# Nanobody changes against a ribbon-helix-helix antitoxin

The nanobody covers a stretch of β-sheet on its target, a ribbon-helix-helix domain protein that is the antitoxin component of a toxin-antitoxin system. This surface includes an exposed strand edge and a hydrophobic patch, bordered by loops and helices bearing acidic residues. All structures here are modelled, so every effect on binding is a prediction rather than a measurement.

Target: MSDHDSTLDYDENDLIDSPLSQILQEDNEQIEVLIYRLPDSDWTLEVVNQNGTSTVWDETFPSDQEALSVALDGIKAAGGIQAFSELSDLEAKNNIFPESLTRH

Starting nanobody: EVQLVESGGGLVKPGGSLRLSCAASGFSITGYSLAWFRQAPGKEREFVSAIYVTRRIRYADSVKGRFTISRDNAKNSLYLQMNSLRAEDTAVYYCAARNFYSTGVGYDYWGQGTLVTVSS

Numbering runs sequentially along each chain, without an antibody scheme. Each round changes the reference, the best nanobody so far.

## Round 1: R55H and R56K

In CDR2, R55 hydrogen-bonds to target N13 and R56 forms a salt bridge with target D17. Predicted binding is far weaker with the pair replaced. No reliable complex emerges; arginine's reach may matter at either position.

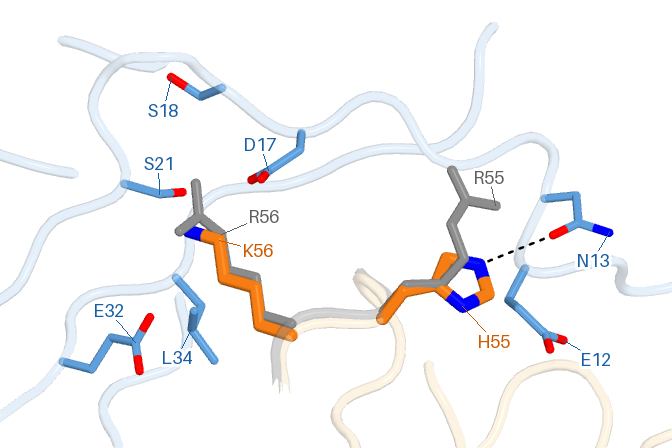
R55H and R56K near target N13 and D17, with old side chains gray, new ones orange and target residues blue. These views use one predicted model apiece and draw its polar contacts as dashes; some don't hold up in repeat predictions, and the text doesn't count them.

## Round 2: S102R

S102 in CDR3 only grazes target V56. The calculation strongly disfavors arginine. The variant cannot be placed with confidence, perhaps because a long side chain disturbs the loop.

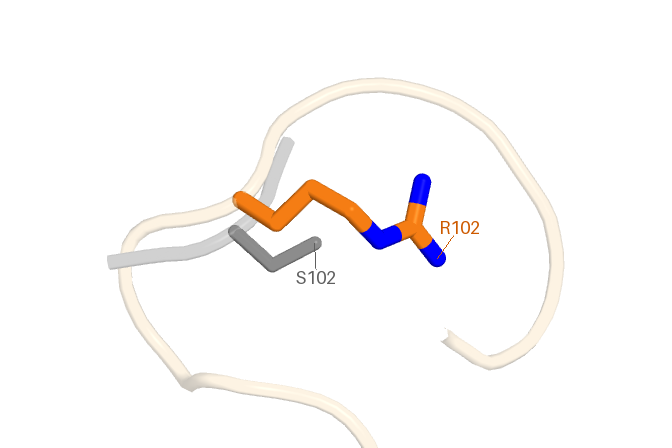
S102R, with no target residue close enough to draw.

## Round 3: S102M

The same serine, at the fringe of target V56, becomes methionine. This comes out far behind in the prediction, again without a dependable pose. Since methionine is uncharged, size or the loss of serine is a likelier cause than charge.

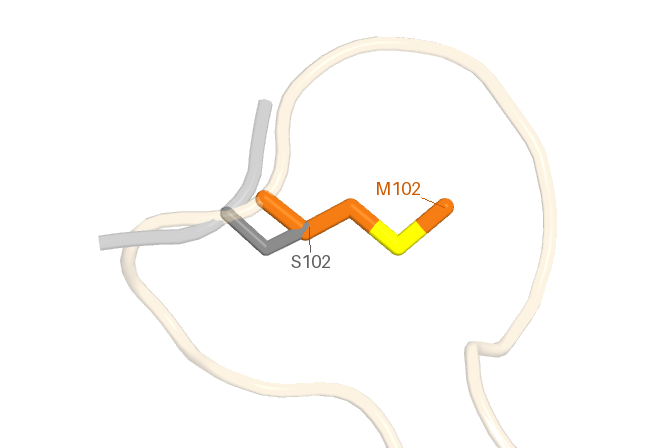
S102M, with no target residue within drawing range.

## Round 4: F100I and V105S

In CDR3, F100 lies against target Y10, L15, Y36 and L38, and V105 against target T55, E91 and A92. The pair is predicted to be tolerated, without gain, and is not kept.

I100 retains target Y10 and Y36, while S105 hydrogen-bonds to target T55 and E91. Framework E44 loses its salt bridge with target K93. Gains and losses may cancel.

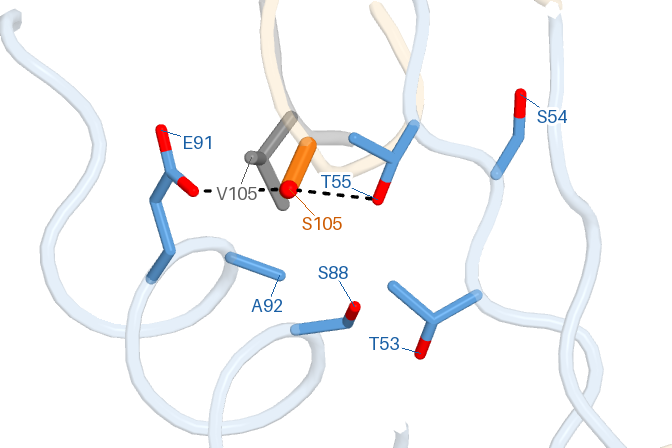
V105S beside target T55, E91 and A92.

## Round 5: T103A

T103 in CDR3 touches target V56, W57 and D58, hydrogen-bonding to the last. The prediction is essentially level, and the reference stays. Alanine keeps only a contact with target D58, suggesting that the hydrogen bond is dispensable.

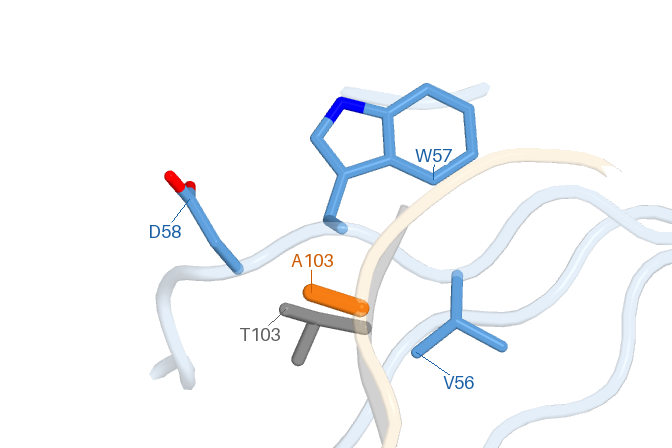
T103A beside target V56, W57 and D58.

## Round 6: T103A and Y109N

The change beside target V56, W57 and D58 is paired with replacement of CDR3's Y109, which rests on target R103. Together they are predicted to be very damaging, and the binding mode becomes uncertain. T103A alone is neutral, which points to Y109N or the combination.

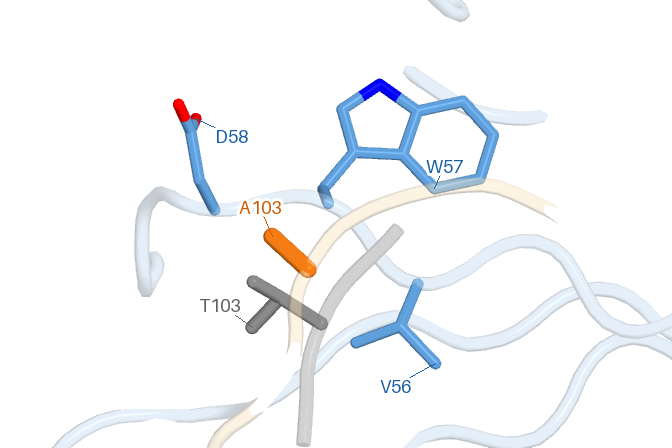
T103A, from the paired change, near target V56, W57 and D58.

## Round 7: V105Y

Binder V105 sits between target T55 on a strand and target E91 and A92 on a helix. Tyrosine is heavily disfavored by the calculation. No trustworthy arrangement results; the ring is probably too large for the gap.

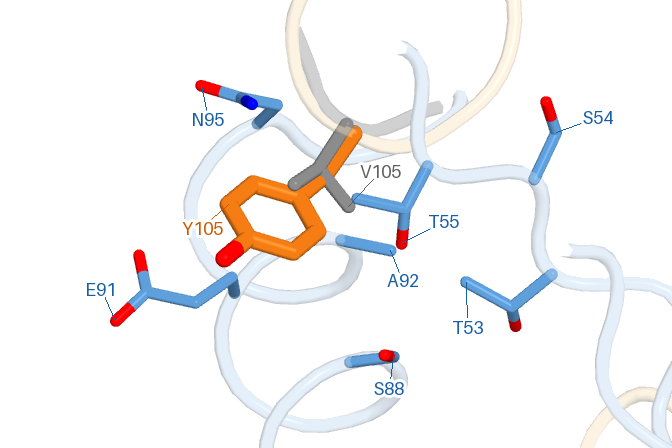
V105Y among target T55, E91, A92 and N95.

## Round 8: G31F

G31 in CDR1 makes only glancing contact with target Y10 and E12. The modelled interface improves, and G31F enters the reference.

The ring reaches target T7, Y10, D11, E12 and L38, while binder T30 gains contact with target E12. Phenylalanine likely buries surface that glycine leaves open.

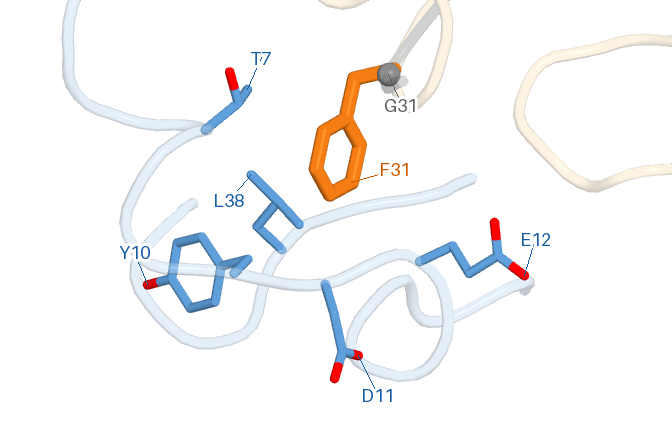
G31F with target T7, Y10, D11, E12 and L38.

## Round 9: F100A and V105Y

Binder F100 now touches target L15, Y36, R37 and L38. Binder V105 contacts target T55, E91 and A92, and its backbone hydrogen-bonds to target N95. The variant falls far behind in the prediction. Its placement is unreliable, and since V105Y does this alone, alanine's effect is unknown.

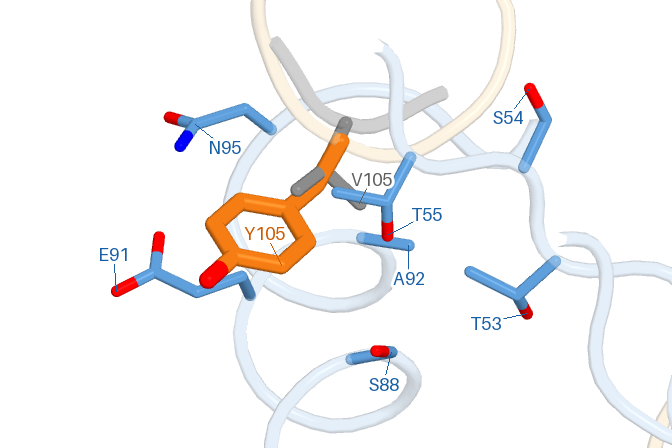
V105Y, from the paired change, near target T55, E91 and N95.

## Round 10: Y107N

Y107 in CDR3 hydrogen-bonds to the backbone of target G52. With asparagine, predicted binding is weaker. N107 makes no lasting target contact, probably because it is too short.

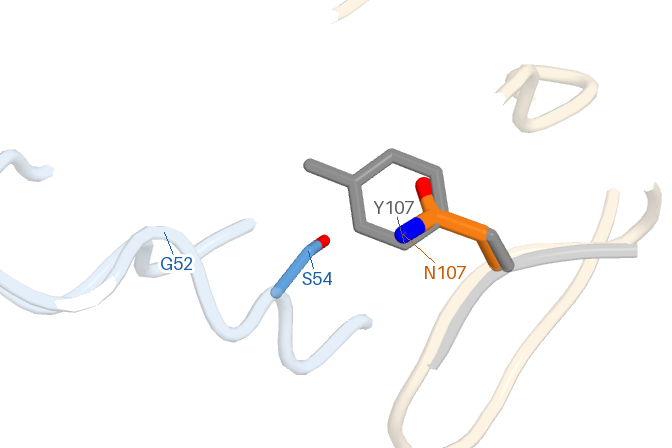
Y107N near target G52 and S54.

## Round 11: Y52L and T54F

In CDR2, Y52 leans on target L34 and V48, and T54 on target L15, D17 and Y36. The calculation strongly disfavors the pair and yields no convincing complex. Crowding by phenylalanine or loss of the tyrosine ring could be responsible.

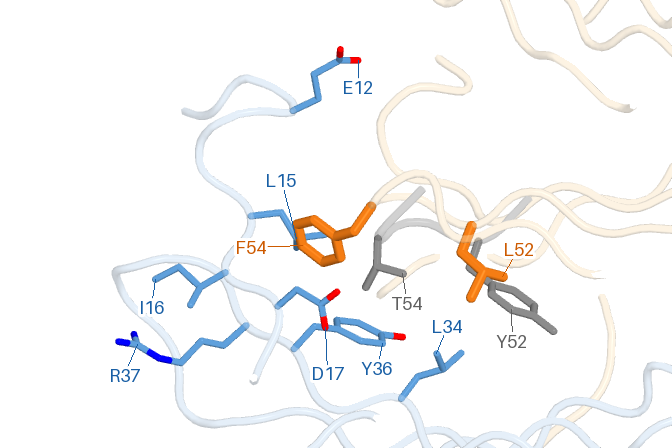
Y52L and T54F laid onto the earlier design's pose, near target L15, D17, L34 and Y36.

## Round 12: F100I

Binder F100, against target L15, Y36, R37 and L38, now changes alone. Isoleucine comes out ahead in the prediction and joins G31F in the reference.

I100 touches only target Y36, but binder Y52 gains a hydrogen bond to target E32, and binder R56 reaches target S21. The smaller side chain may let CDR2 settle differently; its own contacts do not explain the gain.

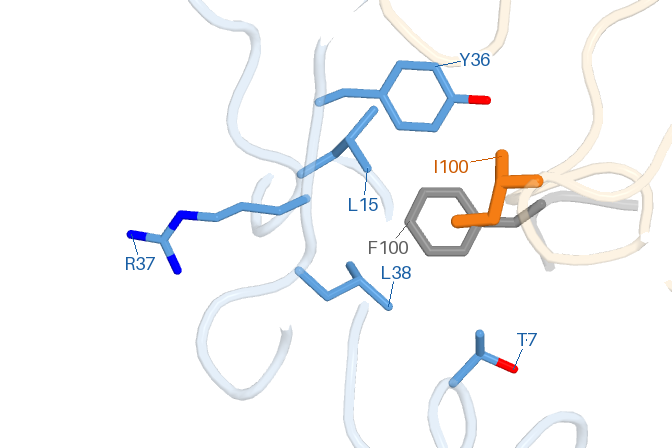
F100I beside target L15, Y36, R37 and L38.

## Round 13: R56H

Binder R56 forms its salt bridge with target D17 and touches target S21. The modelled interface deteriorates with histidine. Only a hydrogen bond to target D17 remains, presumably a poor substitute for a charge pair.

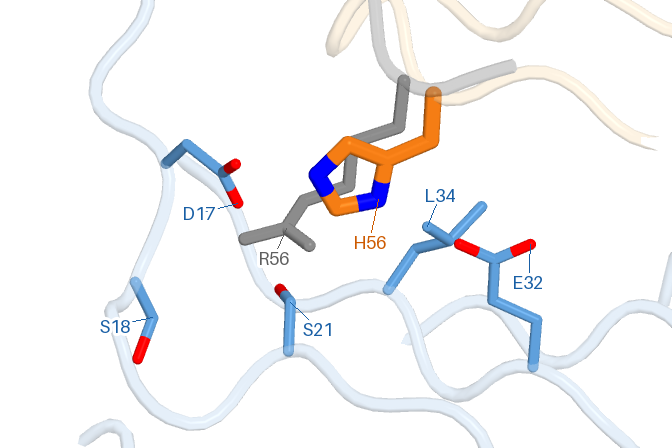
R56H near target D17, S21 and E32.

## Round 14: I100L and V105G

Binder I100 contacts target Y36, while binder V105 meets target T55, E91, A92 and N95. Predicted binding is much weaker.

L100 touches target Y36 and L38, but G105 merely brushes target S54, and CDR2 loses its recent contacts with target E32 and S21. Glycine may empty the gap and loosen CDR3, though leucine could contribute.

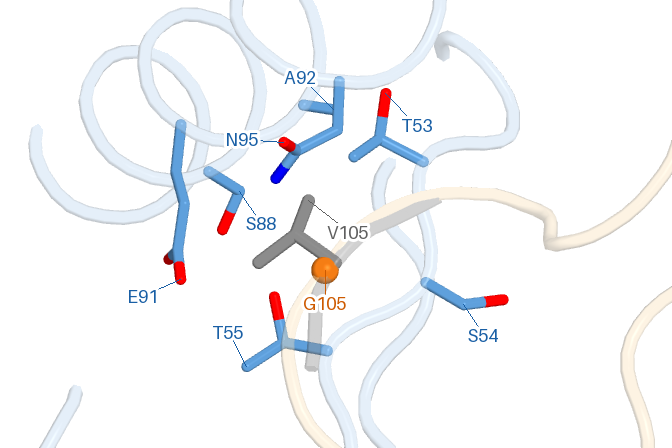
V105G near target S54, T55, E91 and A92.

## Round 15: Y52H and V105S

Binder Y52 hydrogen-bonds to target E32 and lies against target L34 and V48. Binder V105 still sits by target T55, E91 and A92. The pair is predicted to be advantageous, and both changes are carried forward.

H52 hydrogen-bonds to target E46 and touches target L34 and Y36. S105 hydrogen-bonds to target T55 and E91. Binder R58 gains contact with target E32, while binder V53, R56 and Y101 lose touch with target Y36, S21 and L38, respectively. Compact hydrogen-bond donors plausibly suit these acidic neighbors, but neither change is tested alone.

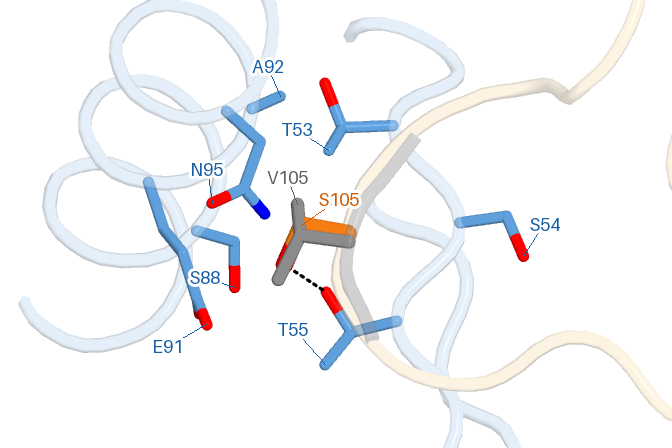
V105S among target T55, E91, A92 and N95.

## Round 16: T30S

T30 in CDR1 rests against target E12. The prediction hardly moves, so threonine stays. Serine only skims target E12, and binder T54 loses target L15, but binder F31 picks up contact with that glutamate, possibly compensating.

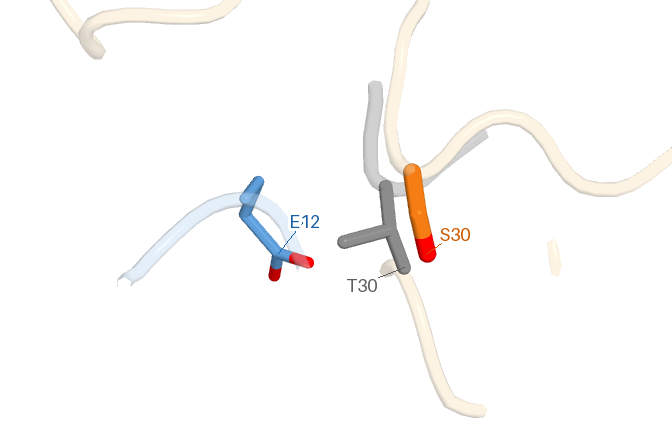
T30S beside target E12.

## Round 17: R56N and I100L

Binder R56 pairs with target D17, and binder I100 now touches target Y36 and L38. The modelled interface deteriorates sharply.

N56 hydrogen-bonds to target E32 instead, and L100 adds target L15. Binder R55 loses a salt bridge with target E12, binder R98 a hydrogen bond to target S54, and framework F37 its contact with target G52. Lost charge is a plausible cause, although I100L also appears in round 14's large setback.

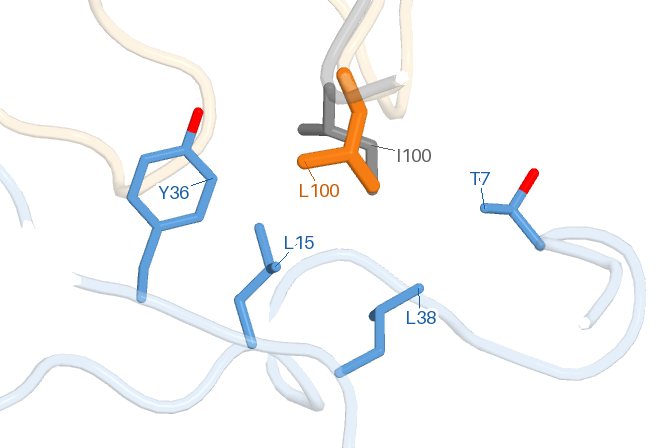
I100L near target L15, Y36 and L38.

## The resulting design

The best design is that of round 15, carrying G31F, Y52H, F100I and V105S. It comes out far ahead of the start in the prediction, with a confidently modelled interface.

Final nanobody: EVQLVESGGGLVKPGGSLRLSCAASGFSITFYSLAWFRQAPGKEREFVSAIHVTRRIRYADSVKGRFTISRDNAKNSLYLQMNSLRAEDTAVYYCAARNIYSTGSGYDYWGQGTLVTVSS

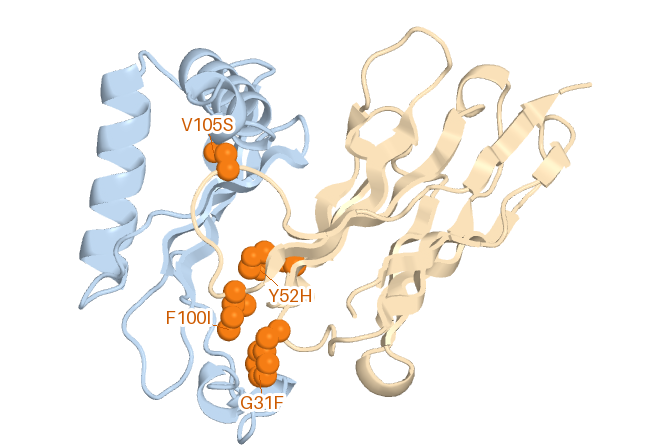
The final complex, with the target pale blue, the binder pale orange and side chains that differ from the start as orange spheres.

## What this target wants

At the hydrophobic patch, the predictions favor phenylalanine at binder position 31, against target Y10 and L38, and, with it present, isoleucine at 100, against target Y36. They also favor binder H52 and S105 together, small polar side chains that reach target E46 and E91. Arginine is preferred at binder position 56, opposite target D17.

Along the strand edge, binder G104 and G106 make backbone hydrogen bonds with target V56 and S54, supported by binder R98; these positions are untested. Nearby, the predictions favor binder Y107, long enough to reach target G52. Binder positions 30 and 103 tolerate the smaller residues tried.

The calculations argue against long side chains at binder position 102, tyrosine at 105, histidine at 56 and asparagine at 107. They also disfavor the pairs R55H/R56K, T103A/Y109N, Y52L/T54F, I100L/V105G and R56N/I100L, where individual blame remains uncertain.